# Mutating a minibinder against thiol peroxidase

The target is thiol peroxidase: MASITFKGNPMTLLGNEVKVGDKAPNFTVLANDLSPVTLDDSKGKVRLISVVPSIDTGVCDAQTRKFNEEAANLDGVEVLTVSVDLPFAQKRWCATAGLEQAKTLSDHRDLSFGKAYGVAIEELRLLARAVFVINANDEVTYVEYVSEATNHPDYEKAIEAAKAAL

The starting minibinder is: GFDRVLDLMIAIIENEVEHNENAPRRRVYRRFLRLLLRIRRENIRNAREVEERFERFFDQLDPPEITGLMVQFFRVFLRALA

The predicted pose of the binder on its target:
């Protein structure tokens, strides 16, 4: 089981750790318009799934911008940002950031993604910081659980993994 | 428990006050931090009193100043005190 801290304070993760080579777990999250989005909605594309605790915080904002600016333009790659923020808060963020085409997805209703990918933080009901790459055939090819939540993920490795999965 | 949850929230908000590059966000999180620190200092454990303090805090903000993180912390506090 992955372990994480925030400024050295341990947090409890719920769900099942995902490993490279796994069949990607399914999920049901909400788009900004409240429509359900599942893994199958991006079938046939490489998915870079960027997981953030809350989009209204500094590192989460930077992570979301970085992946949407650098990976979303790659043909055959879809960038999905997942957090427990309500859909309206994510839509507001996209508008304010000037990234209206960013795909921000809410796991707030039942933590479907958080539990399936082992990123649900029990104490705060937030998601841990993590990055996953899932190839066009629904196989996990890259995993990073960021062990200290104040740290950024490895952007270069994640983007390289998405390119390699094409 | 409630005390551990409060300490985690304080640490998270302290980080935002110290490092968030968005000045309006730093300012609102500094105000929110003062609320959390007062709850800890005064050892407030009564759910109704916590609810009233959070509601008073939110009433002082314009709607765009209210972040999803602050709302989530409010919900988590009420659950921890239930």
């Amino acid at each position: 089981m992955a372990s994480i801290t925030f400024k050295g304070n341990p947090m409890t993760l719920l769900g099942n750790e995902v490993k490279v080579g796994d069949k990607a777990p399914n999920f049901t999250v909400l788009a900004n318009d409240l429509s359900p989005v599942t893994l199958d909605d991006s079938k046939g594309k490489v998915r870079l799934i960027s997981v953030v605790p809350s989009i209204d915080t500094g590192v989460c904002d930077a992570q979301t911008r970085k992946f949407n600016e650098e990976a979303a333009n790659l043909d055959g790659v879809e960038v999905l940002t997942v957090s427990v923020d309500l859909p309206f808060a994510q839509k507001r963020w996209c508008a304010t950031a000037g990234l209206e085409q960013a795909k921000t997805l809410s796991d707030h209703r039942d933590l479907s993604f958080g539990k399936a990918y082992g990123v649900a933080i029990e104490e705060l009901r937030l998601l841990a910081r993590a990055v996953f790459v899932i190839n066009a055939n629904d196989e996990v090819t890259y995993v990073e659980y960021v062990s200290e939540a104040t740290n950024h993920p490895d952007y270069e490795k994640a983007i390289e993994a998405a390119k390699a999965a094409l | 428990g409630f005390d551990r949850v409060l300490d985690l929230m304080i640490a998270i908000i302290e980080n935002e006050v110290e490092h968030n590059e968005n000045a309006p966000r730093r300012r609102v999180y500094r105000r929110f931090l003062r609320l959390l620190l007062r709850i800890r200092r005064e050892n407030i454990r009564n759910a109704r009193e916590v609810e009233e303090r959070f509601e008073r805090f939110f009433d002082q903000l314009d709607p765009p100043e209210i972040t999803g993180l602050m709302v989530q912390f409010f919900r988590v506090f009420l659950r921890a005190l239930a």

All structures and binding effects described here are computed predictions rather than laboratory measurements.

1. Y29R/L69I/Q72T is predicted to bind far worse than the starting design, which remains the current lead. In the lead, binder Tyr29 hydrogen-bonds to the backbone of target Asp56, binder Leu69 rests against target Ser54 and Leu126, and binder Gln72 hydrogen-bonds to the target backbone at Leu124 and Arg125. The variant cannot be placed reliably on the target, so its contacts are unknown and no single mutation can be blamed.

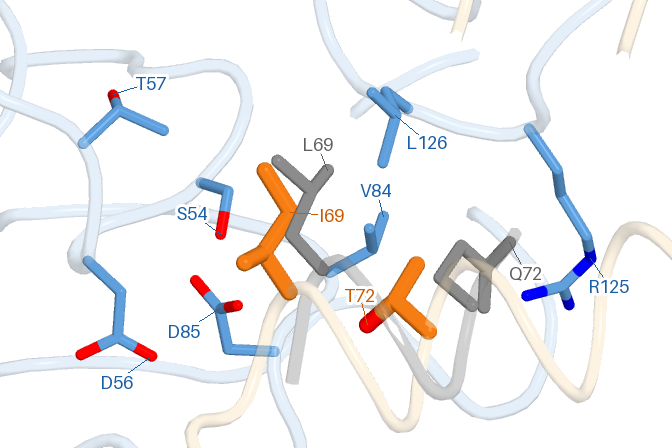
L69I and Q72T near target Ser54, Arg125 and Leu126, with old side chains in gray, new ones in orange and target residues in blue. Each close-up shows one of several predicted models, with close polar atoms joined by dashes; some don't hold up in repeat predictions, and the text doesn't count them.

2. I12V, in helix 1, is expected to enhance affinity and becomes the current lead. Valine is one carbon smaller than isoleucine and still touches target Phe6. Elsewhere, binder Glu14 gains a salt bridge to target Lys7 and binder Phe73 meets target Leu126, while binder Ala11 leaves target Phe6 and binder Gln72 loses its bond to target Leu124. The benefit may come from this resettling of the interface.

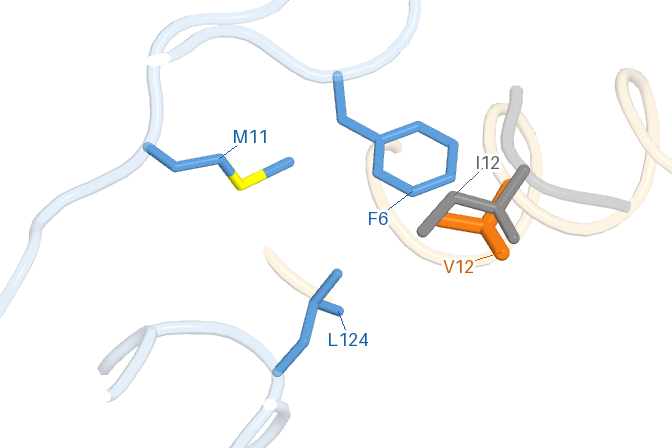
I12V beside target Phe6, Met11 and Leu124.

3. G68H/Q72F/R75I, all in helix 4, is predicted to destabilize the complex severely and is dropped. Binder His68 adds contacts with target Ala89 and Arg92, and binder Ile75 removes a positive charge near target Arg125. However, binder Phe72 cannot make glutamine's hydrogen bond to the backbone of target Arg125, and binder Leu69 leaves target Ser54. The lost bond or the extra bulk may outweigh the gains.

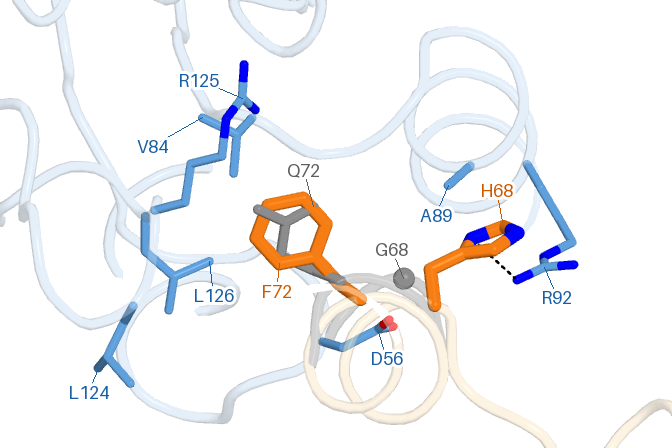
Q72F and G68H among target Asp56, Ala89, Arg92, Arg125 and Leu126.

4. N15L is expected to reduce affinity, so the lead stands. Leucine touches target Thr150 from helix 1 just as asparagine did, while binder Phe73 loses contact with target Leu126. The swap apparently gives up a polar group without finding a new partner, though the contacts do not clearly explain the decline.

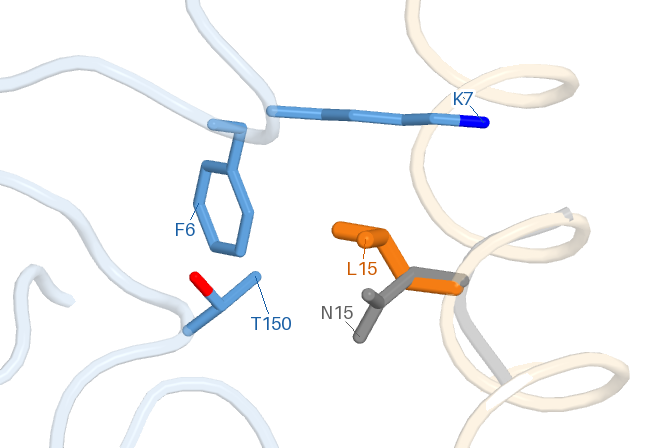
N15L with target Phe6, Lys7 and Thr150.

5. With N15F, the design is predicted to bind better and becomes the current lead. The ring keeps the contact with target Thr150 and also reaches target Phe6, Lys7 and Val59. A broad aromatic side chain probably covers a surface that asparagine and leucine cannot span. Binder Phe73 leaves target Leu126 here too, so that loss alone is unlikely to explain the leucine result.

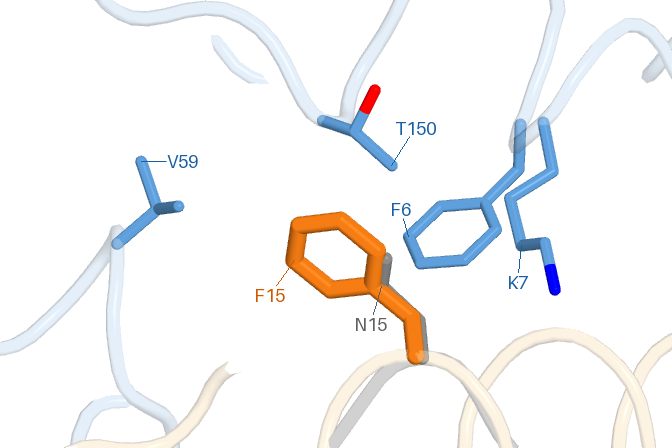
N15F with target Phe6, Lys7, Val59 and Thr150.

6. V12L/E16L/G68Y is expected to reduce affinity sharply and is discarded. There is no dependable model of this complex, but the lead offers clues. Binder Glu16 hydrogen-bonds to the backbone of target Gly58, which a leucine side chain cannot do. Binder Gly68 lies close enough to bond to target Asp56 through its backbone, so tyrosine might crowd that spot. Leucine at binder position 12 could also fit target Phe6 differently.

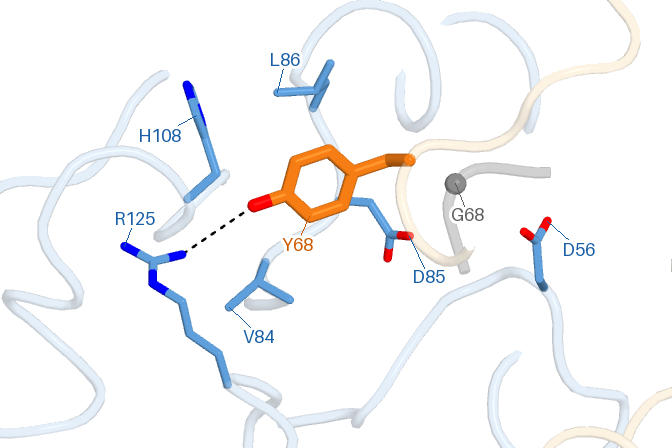
G68Y near target Asp56, Val84, Asp85 and Leu86.

7. H19N leaves predicted affinity about the same and is not kept. Neither histidine nor asparagine at this helix 1 position makes lasting contact with the target, which probably explains the indifference.

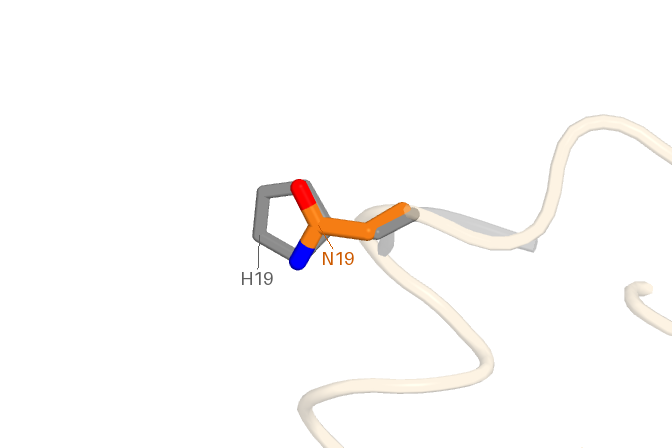
H19N, with no target residue close enough to draw.

8. E65I is predicted to bind about as well as the current lead, which stays in place. Trading a charge for a hydrophobic group is a big chemical change, but neither side chain engages the target consistently from this binder loop.

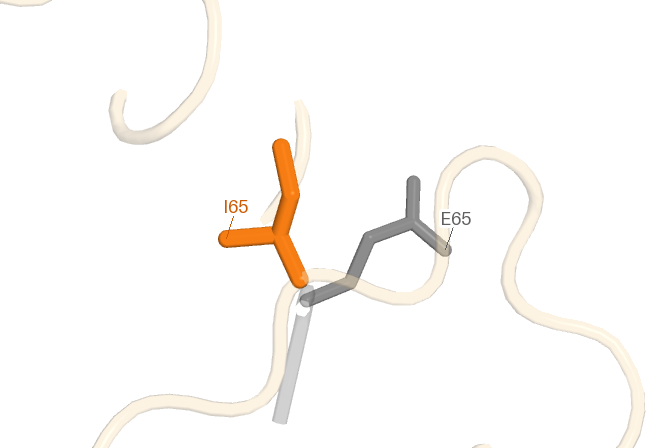
E65I, with no target residue within drawing range.

9. L8P is predicted to destabilize the complex and is set aside. Binder Leu8 lies against target Asn9, Glu123 and Leu124, whereas proline touches target Met11 and Leu124. Although some contacts appear elsewhere, binder Arg4 loses its hydrogen bond to the backbone of target Pro10, and binder Phe15 leaves target Phe6 and Lys7. Proline lacks the backbone NH that a helix relies on, so it may distort helix 1.

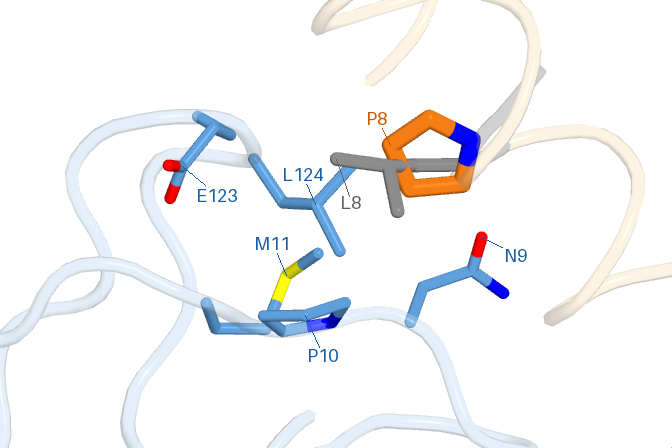
L8P beside target Asn9, Pro10, Met11, Glu123 and Leu124.

10. I66L has little effect on expected affinity and is not carried forward. This binder loop residue hydrogen-bonds to target Arg92 through its backbone, and leucine preserves that bond. The side chain's branching seems to matter little.

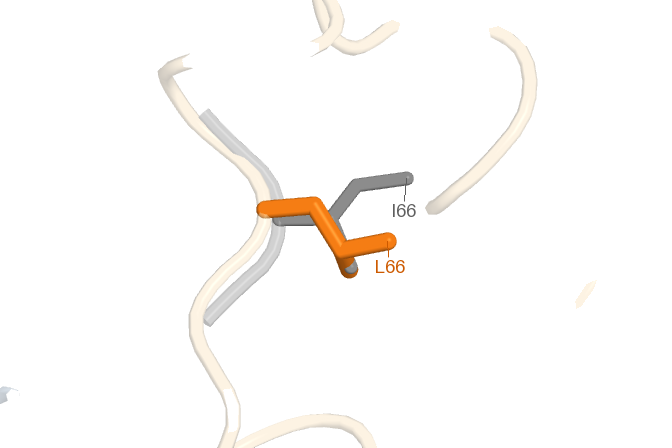
I66L, shown without target residues because none is near enough.

11. E16H/I66A/R75A is predicted to bind much worse, leaving the lead unchanged. Binder His16 still touches target Thr57 but lacks glutamate's hydrogen bond to the backbone of target Gly58. Binder Ala66 only grazes target Arg92, and binder Ala75 gives up a marginal contact with target Leu86. Binder Tyr29 also loses its bond to target Asp56. A looser hold on target residues 56 to 58 is a plausible cause, though the mutations were not tested separately.

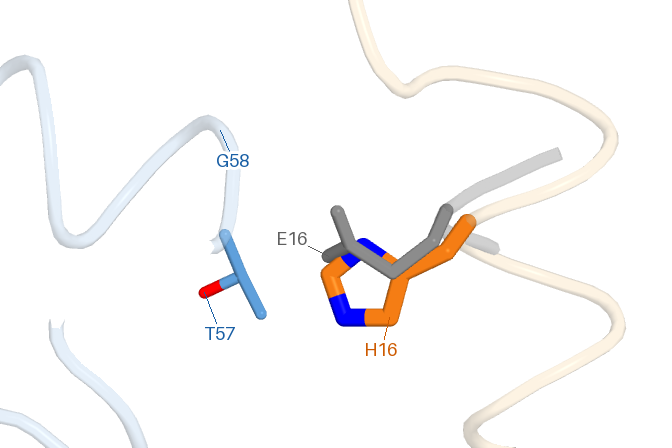
E16H next to target Thr57 and Gly58.

12. P64G is predicted to leave the complex about as stable as before, and the lead keeps its proline. Glycine generally makes a loop more flexible, but neither residue has a persistent partner on the target here.

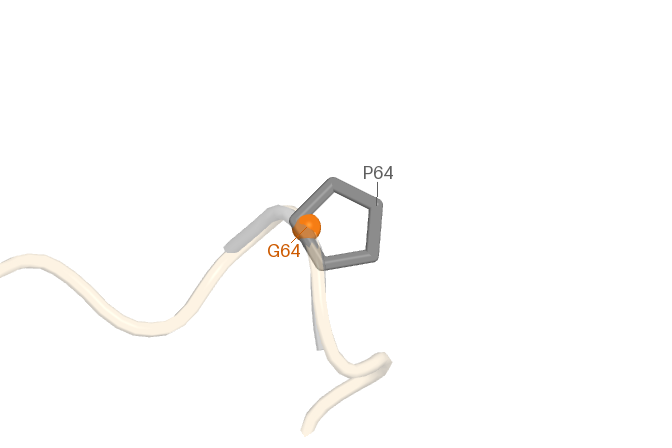
P64G, with no target residue near enough to appear.

13. R4S/L8I/F15N is expected to reduce affinity greatly and is rejected. Binder Ser4 loses arginine's salt bridge to target Glu123 and its hydrogen bond to the backbone of target Pro10. Binder Asn15 no longer reaches target Lys7 or Val59, and binder Ile8 trades target Asn9 for Met11. Undoing the favorable N15F probably contributes, but each mutation's share is unknown.

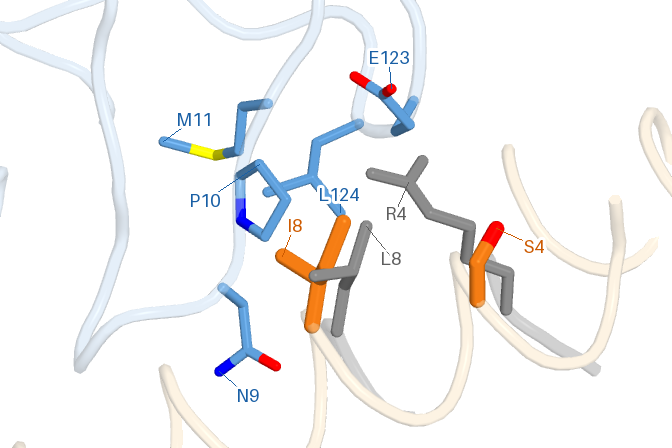
L8I and R4S near target Asn9, Pro10, Met11, Glu123 and Leu124.

14. For L8W/E16T/N20L, the prediction is far worse binding, and the current lead stays. The variant has no trustworthy bound structure. Tryptophan may be too large for the space binder Leu8 fills beside target Asn9, Glu123 and Leu124, and binder Thr16 may be too short to reach target Gly58. Binder Leu20 replaces a polar loop residue that only brushed target residues 56 to 58.

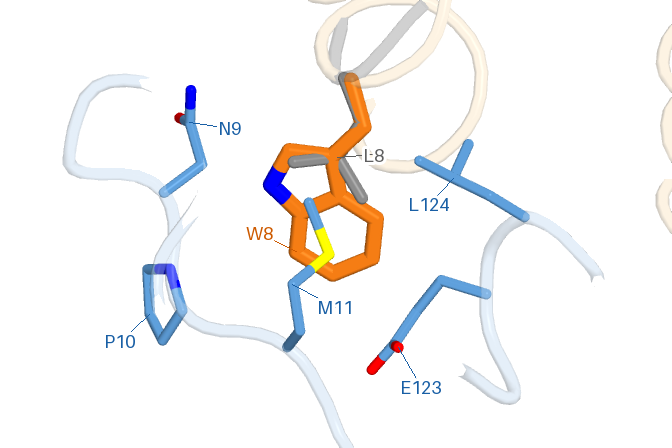
L8W with target Asn9, Met11, Glu123 and Leu124.

15. L8I/V12I/N20D is predicted to stabilize the complex and becomes the current lead. Binder Ile8 nestles against target Asn9, Met11 and Leu124, binder Ile12 stays on target Phe6, and binder Asp20 makes firmer contact with target Gly58 than asparagine did. Binder Arg25 also gains a hydrogen bond to the backbone of target Asp56 and moves away from the like charge of target Arg92, which may help. This set reverses the favorable I12V and shares L8I with variant 13, a reminder that a combined outcome says little about each part.

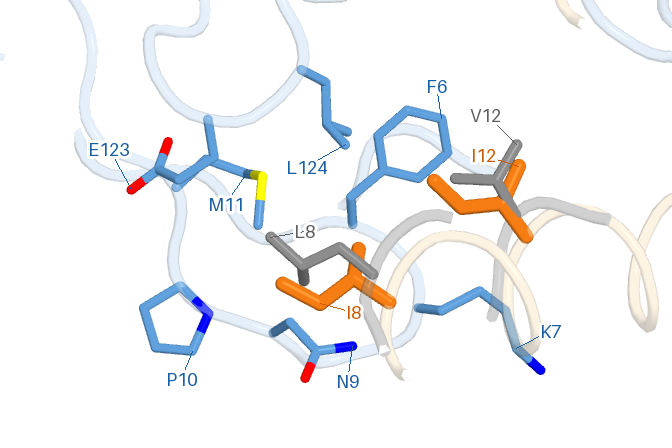
L8I and V12I among target Phe6, Asn9, Met11 and Leu124.

16. E42D/I66P/A80M is expected to enhance affinity and takes over as the current lead. Binder positions 42 and 80, in helices 2 and 4, have no stable target contact before or after. Binder Pro66 gives up the backbone hydrogen bond to target Arg92, while binder Glu65 now settles against that arginine. Proline might stiffen the loop in a useful shape, but the contacts do not establish which mutation helps.

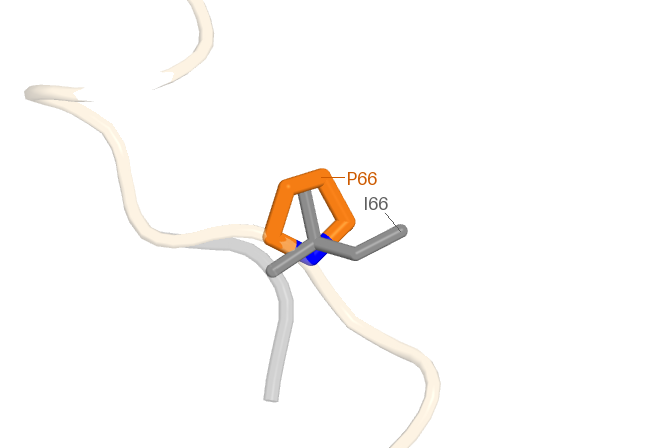
I66P, with no target residue close enough to show.

Variant 16 is the best design overall, with a confidently modelled interface, and is predicted to bind far better than the start. It carries L8I/N15F/N20D/E42D/I66P/A80M, with position 12 back at its original isoleucine.

Its sequence is: GFDRVLDIMIAIIEFEVEHDENAPRRRVYRRFLRLLLRIRRDNIRNAREVEERFERFFDQLDPPEPTGLMVQFFRVFLRMLA

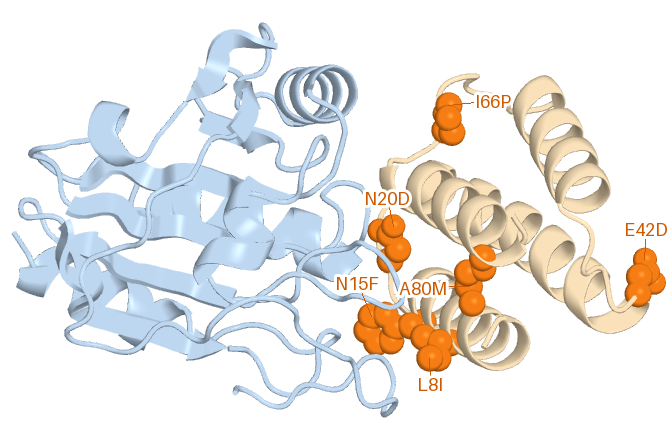
The final complex, with the target in pale blue, the binder in pale orange and side chains that differ from the start as orange spheres.

Against this target, the predictions favor a hydrophobic face on binder helix 1. That means a medium aliphatic residue at position 8 against target Asn9 and Leu124, valine or isoleucine at 12 against target Phe6, and phenylalanine at 15 spanning target Lys7, Val59 and Thr150. Binder Met9, Leu69 and Val76 extend the nonpolar contact over target Leu124 and Leu126.

Around this core, the favored designs use polar side chains to reach the target's backbone: binder Arg4 to target Pro10, binder Glu16 to target Gly58, binder Arg25 and Tyr29 to target Asp56, and binder Gln72 to target Arg125. Every variant replacing binder Arg4, Glu16, Tyr29 or Gln72 is predicted to bind far worse, although each carried other mutations too. The same caveat applies to large residues in place of binder Gly68.

The predictions therefore favor keeping those polar residues and that glycine, and avoiding proline at binder position 8 and leucine at 15. The single swaps tried at binder positions 19, 64, 65 and 66 make little predicted difference, suggesting more freedom there.